# Mutating an antibody Fv against a DUF1795 protein

The target is a DUF1795 domain-containing protein from Acetobacteraceae.

Target sequence (residues written without a prefix): MTYRIPGFSLDLPEGTQDHSVLAFTLTPDEGQVFSIVVTRSPLPDGSGLTDYVSEAITTRETNGEGYALSWKKPYLHEGVEGFITAGTLESADSRADERRLYLLAGKTVLVMAALAQGMFTQSQLDALNGFIKGFHPDKTGENV

Starting Fv (heavy chain H: and light chain L:, each numbered sequentially): VH: QVQLVQSGAEVKKPGASVKVSCKASGYTFTNDYIHWVRQAPGQGLEWMGEIFPQLGKTNYNEKFKSRVTMTRDTSTSTVYMELSSLRSEDTAVYYCARADFFFYLDLWGQGTTVTVSS VL: DIQMTQSPSSLSASVGDRVTITCRASQGISSYLAWYQQKPGKAPKLLIYSASSLQTGVPSRFSGSGSGTDFTFTISSLQPEDIATYYCQQNGTNNITFGQGTKLEIK

Predicted complex (target, then binder):
Amino acid sequence: MTYRIPGFSLDLPEGTQDHSVLAFTLTPDEGQVFSIVVTRSPLPDGSGLTDYVSEAITTRETNGEGYALSWKKPYLHEGVEGFITAGTLESADSRADERRLYLLAGKTVLVMAALAQGMFTQSQLDALNGFIKGFHPDKTGENV
Amino acid sequence: QVQLVQSGAEVKKPGASVKVSCKASGYTFTNDYIHWVRQAPGQGLEWMGEIFPQLGKTNYNEKFKSRVTMTRDTSTSTVYMELSSLRSEDTAVYYCARADFFFYLDLWGQGTTVTVSS
Amino acid sequence: DIQMTQSPSSLSASVGDRVTITCRASQGISSYLAWYQQKPGKAPKLLIYSASSLQTGVPSRFSGSGSGTDFTFTISSLQPEDIATYYCQQNGTNNITFGQGTKLEIK
């Protein structure tokens, strides 16, 4: 199977599972840059997106990474229902503010995780909103 | 200019209902949440609940859950708050306020005075 | 629900004074806290978000600090136009709550 990335292609062996990660650094109009990481995970059989998101939050709050949820809210992105969450990651010498967008495409949960050092500023949130608005689900919802 | 414009003052008797409107002007709802906050005379701010206008999903303060209904009309960029079984202690100014999905009440309506008198 | 306790409930100060208001959450809310100013007969106005970040157009004499459960709001040099009631508000959970308010008067 040929897998394409910018400037390169990969011939993947049979049985290869695609756990690729997209990572970006966004530059706001003012202030510090921040990161967005896009991942995908299979939705467990018999589970809905709501259950998936709740389980993901519980796992993160109990796995020792210093994650604390602030809130979880319904979200709508180009007709695709999802959830957005706010929370923080705190360790001994650093603190980060996180936003996650969860979207369901077929049986695959797409997660956009945006992370800023300290707390997000309005300029960083504006840049994040612009990134989300530029993200367009495939009309077929096809998984690879 | 971006603003939230609320309906006018209301005078009601105990046991009646009131429905207050909140119209977005200068923008249309996207992923904004509209909150309702009331303030009785000489008192602090009290959160009543929120609506996500795009989906009509609501989250109510338990204090009001049995008496409050929040609805929307996306074609007119308007949300509504209806409070039933009014009592004298429901006399207050009722505010709508916008929070984008980034969390803070950055835009407030002018307030709607509701007076409940016997 | 998270209970927010403001202190003091009221205070009087002179123009030019440093004013400090505190807010305590009944459980940890990280830095998901905002401060609002409300003048008589007006809707509240957002001053500070994320505990310490100044909203656009808010004078630099206003500041906030804190994380976890204990938060402080400061006016570095009180101006006559700062007569208002000030509220903290948490959004560390899905249900928001306000503090009781602090009424600020000029001597």

All structures and binding effects here are computed rather than measured, and may be mistaken.

## Step 1: L:G92K

Problem: With L:G92K in CDR-L3, would the binder hold the target more firmly?

Solution: No, far less firmly, the prediction says. L:G92 only grazes S70, and with lysine no reliable pose emerges. The site may lack room for a side chain, or the loop may need glycine's flexibility.

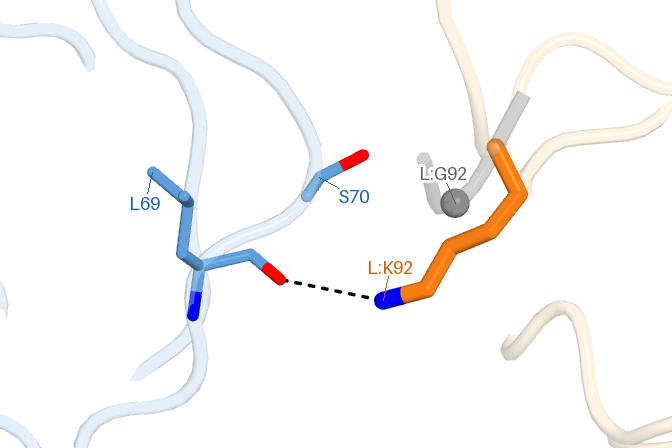
L:G92K near target L69 and S70, with the old residue gray, the new one orange and the target's residues blue. Here and below, any dashes link polar atoms that lie close in one sampled model; the discussion ignores those that don't recur across predictions.

## Step 2: L:G92M

Problem: Does L:G92M disrupt association with the target?

Solution: Yes, predicted association is severely disrupted. Uncharged methionine beside S70 also leaves the pose uncertain, which points to size or backbone shape more than charge.

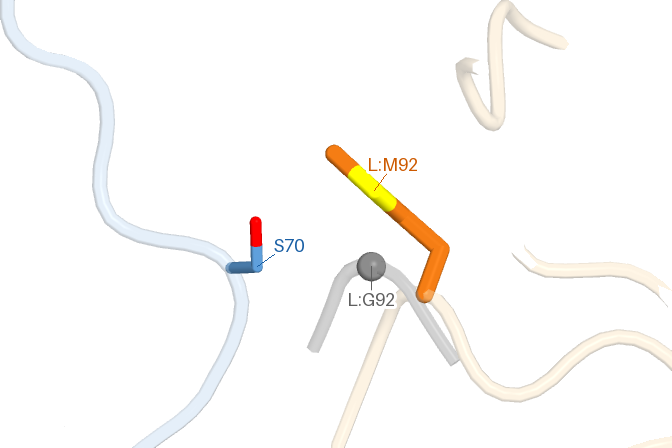
L:G92M beside target S70.

## Step 3: H:N31D

Problem: Is H:N31D, in CDR-H1, a gain or a loss for binding?

Solution: A predicted loss. H:N31 packs against Y75 and hydrogen-bonds to it and to the L76 backbone. Aspartate merely brushes Y75 and K133, and H:F52 loses its packing with P74 and L76. The similar shape probably cannot replace the amide's hydrogen-bond donor.

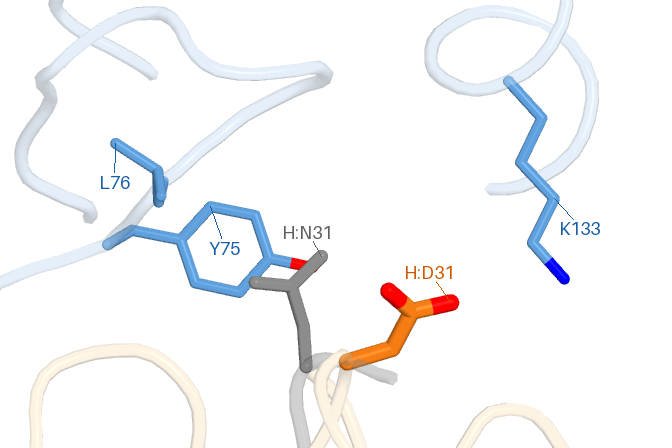
H:N31D with target Y75, L76 and K133.

## Step 4: H:L55F/L:S30T/L:T93N

Problem: Does H:L55F/L:S30T/L:T93N make binding stronger or weaker?

Solution: Much weaker, as modelled. In the baseline, H:L55 rests against L76 and E81, L:S30 hydrogen-bonds to R95, and L:T93 skims S70 and W71. The variant has no dependable pose, and no single mutation can be blamed.

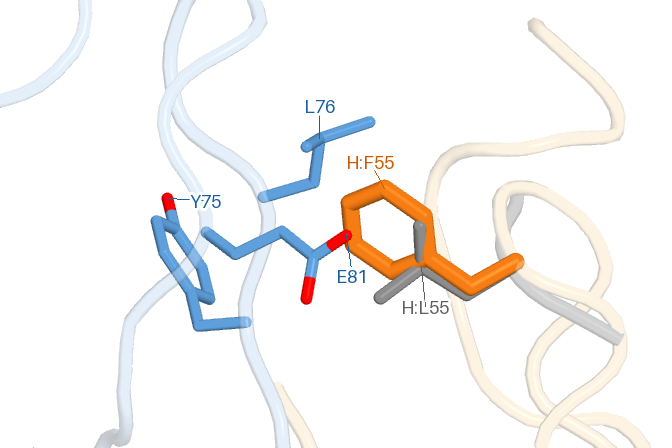
H:L55F, laid onto the earlier pose, with target Y75, L76 and E81.

## Step 5: L:S31G

Problem: Is this binder improved by L:S31G in CDR-L1?

Solution: It appears so: predicted binding improves, and this becomes the baseline. Serine hydrogen-bonds to R95 and packs against M119, whereas glycine hardly reaches either. Neighbouring L:S30, however, gains a hydrogen bond to E90. Perhaps the more flexible loop settles better.

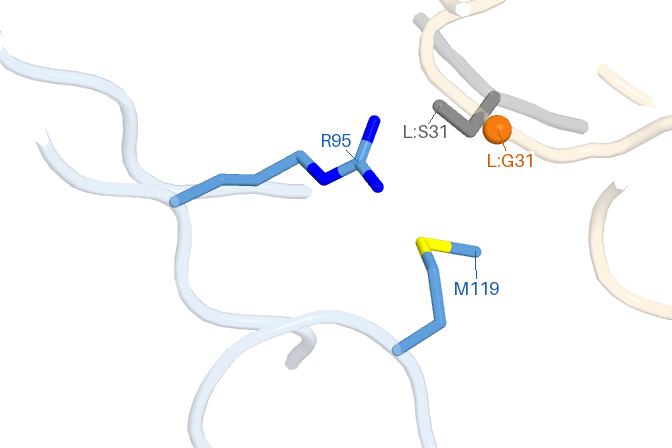
L:S31G with target R95 and M119.

## Step 6: L:Y32F

Problem: Following L:Y32F in CDR-L1, how does binding compare with the baseline?

Solution: It is predicted to be far worse. L:Y32 lies against S70, A86, G87, T88 and M119, and hydrogen-bonds to D97 and the G87 backbone. Phenylalanine keeps only the packing with S70, A86 and M119. L:S30 also loses its bonds to T88 and E90, and L:Y49 its contact with T121. The hydroxyl seems to anchor this region.

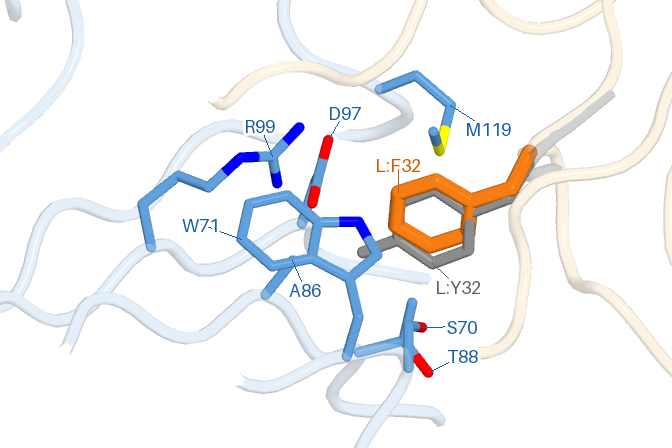
L:Y32F among target S70, W71, A86, T88, D97, R99 and M119.

## Step 7: H:N31L/H:K57M/H:F102V

Problem: Would H:N31L/H:K57M/H:F102V give a firmer hold?

Solution: No, the computed hold is far looser, with no credible pose. These mutations remove the amide bonding to Y75 and L76, the lysine resting on P74, and the ring that in the current baseline contacts W71, Y75 and I84. Their separate effects are unknown.

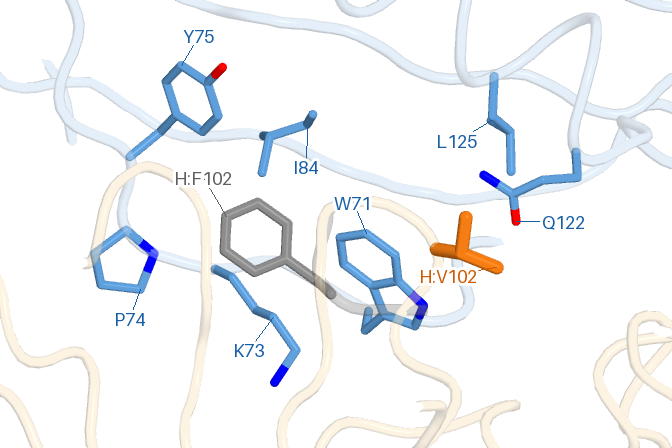
H:F102V, laid onto the earlier pose, with target W71, K73, P74, Y75, I84, Q122 and L125.

## Step 8: L:Y32L

Problem: Does L:Y32L disrupt association?

Solution: Yes, severely, in the model, and the pose becomes uncertain. Leucine has neither the hydroxyl for D97 and G87 nor the flat ring for S70, A86 and M119. Hydrophobicity alone seems insufficient here.

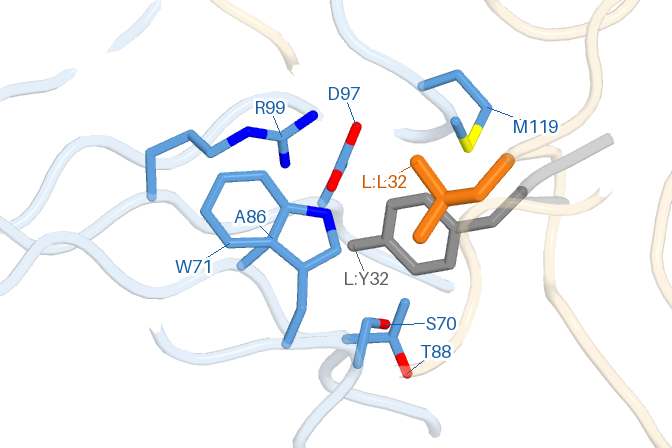
L:Y32L among target S70, W71, A86, T88, D97, R99 and M119.

## Step 9: H:N31I

Problem: Would you call H:N31I a gain or a loss?

Solution: A loss, by prediction. Isoleucine still packs against Y75 but cannot make the amide's hydrogen bonds. H:F102 picks up L128 and N129, while H:F101 loses L128, L:S30 loses E90, and L:Y32 loses packing with G87. As with aspartate, the missing amide is the likely cause.

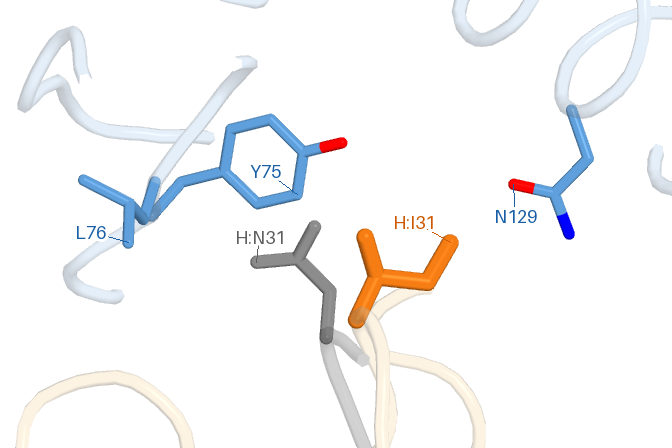
H:N31I with target Y75, L76 and N129.

## Step 10: H:Y33H/L:G31L/L:N94S

Problem: Stronger or weaker: which describes binding with H:Y33H/L:G31L/L:N94S?

Solution: Weaker, by a wide predicted margin. In the baseline, H:Y33 packs against K73 and bonds to the P74 backbone, while L:N94 packs against W71 and bonds to the K72 backbone. Shorter side chains might not reach, and leucine might crowd L:G31's place near R95 and M119. Without a trustworthy pose, these remain guesses.

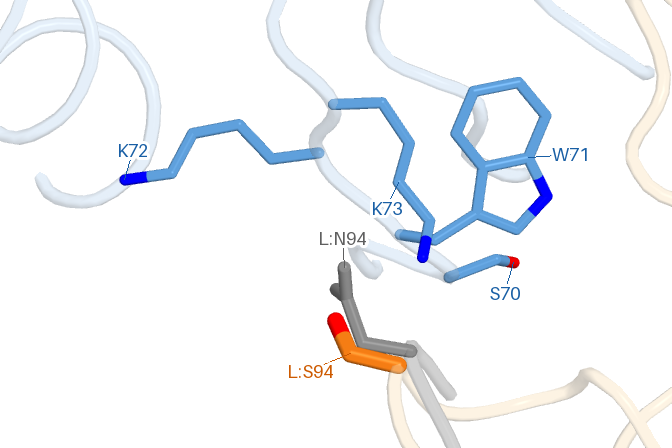
L:N94S with target S70, W71, K72 and K73.

## Step 11: L:S30G

Problem: Does L:S30G improve the binder?

Solution: It appears not; predicted binding is about the same, and the baseline stays. Serine's hydrogen bonds to T88 and E90 give way to a faint touch on E90. H:F101 loses L128 and L:Y32 loses packing with G87, but L:Y32 gains a bond to R99, which may compensate.

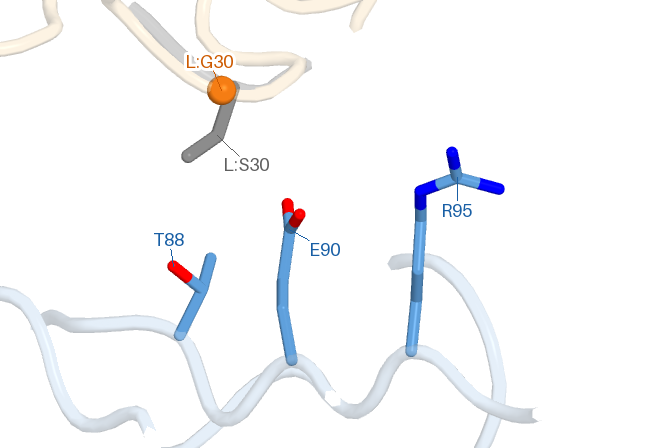
L:S30G with target T88, E90 and R95.

## Step 12: L:N91Q

Problem: How does L:N91Q, in CDR-L3, compare with the baseline?

Solution: It is expected to bind comparably and is not kept. Both amides only graze S70 and W71, so the extra length seems to offer little, although L:Y32 adds packing with D97.

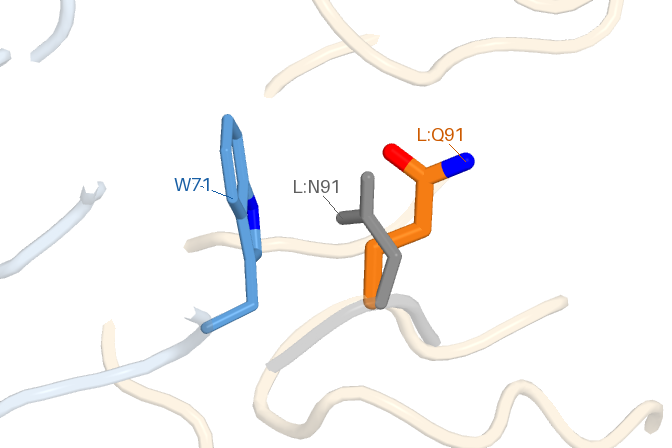
L:N91Q beside target W71.

## Step 13: H:F52W

Problem: With H:F52W in CDR-H2, would the binder hold on more firmly?

Solution: No, less firmly, as computed. Both rings cover P74, Y75 and L76, but H:L55 loses L76 and H:F101 loses L128, even as H:F102 gains R99 and L128. The larger ring may displace its neighbours.

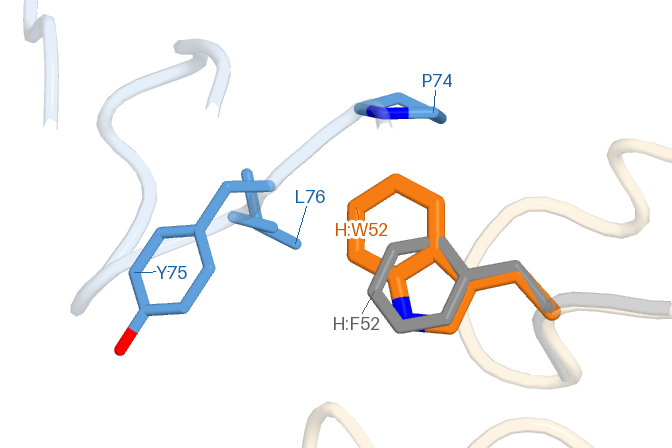
H:F52W with target P74, Y75 and L76.

## Step 14: H:F102K/L:Y49F/L:N91L

Problem: Does H:F102K/L:Y49F/L:N91L disrupt association?

Solution: No, predicted association is promoted, and this becomes the baseline. In CDR-H3, H:K102 trades the ring's packing with W71, Y75 and I84 for a hydrogen bond to Q122. Framework residue L:F49 still packs against Q122 but gives up T121 and the bond to the Q122 backbone. L:L91 packs against W71, which asparagine only grazed, plausibly because leucine suits the indole surface. H:F103 also gains I84, and the H:F101 backbone bonds to R99. The credit belongs to the combination.

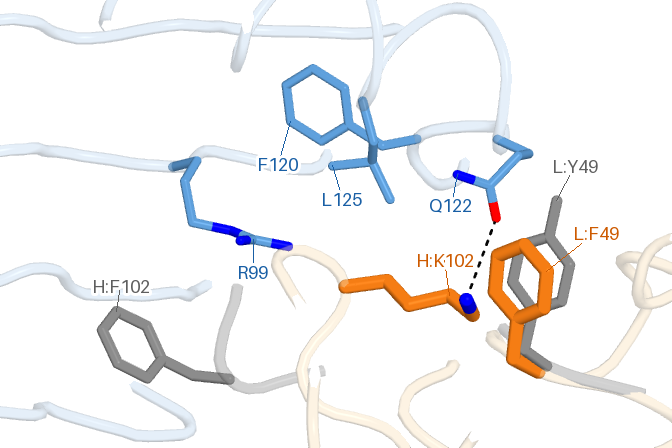
H:F102K and L:Y49F, with the old binder laid onto the new pose, near target R99, F120, Q122 and L125.

## What this target wants

The best design carries L:S31G and H:F102K/L:Y49F/L:N91L. It is predicted to bind far better than the start, with a confidently modelled interface.

Final sequence: VH: QVQLVQSGAEVKKPGASVKVSCKASGYTFTNDYIHWVRQAPGQGLEWMGEIFPQLGKTNYNEKFKSRVTMTRDTSTSTVYMELSSLRSEDTAVYYCARADFKFYLDLWGQGTTVTVSS VL: DIQMTQSPSSLSASVGDRVTITCRASQGISGYLAWYQQKPGKAPKLLIFSASSLQTGVPSRFSGSGSGTDFTFTISSLQPEDIATYYCQQLGTNNITFGQGTKLEIK

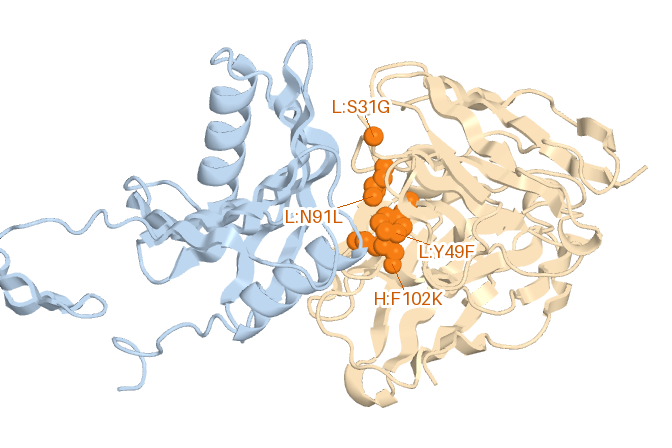
The final complex, with the target pale blue, the binder pale orange and the side chains that differ from the start as orange spheres.

The predictions favor polar groups that pair precisely with the target's strands: tyrosine at L:32 for D97 and G87, and asparagine at H:31 for Y75 and L76. In the final model, H:Y33 and L:N94 also bond to exposed backbone, while H:E50 and H:K57 form salt bridges with K73 and E81, though none was tested alone.

Hydrophobic side chains supply the packing. H:F52 covers P74 to L76, H:F101 lies against I84 and the helix from L125 to I132, and H:F103 and L:L91 meet W71. Nearby, H:K102 and L:F49 engage Q122.

The predictions favor glycine at L:31 and L:92, and tolerate it at L:30. They argue against long side chains at L:92, a larger ring at H:52, and removing the L:Y32 hydroxyl or the H:N31 amide.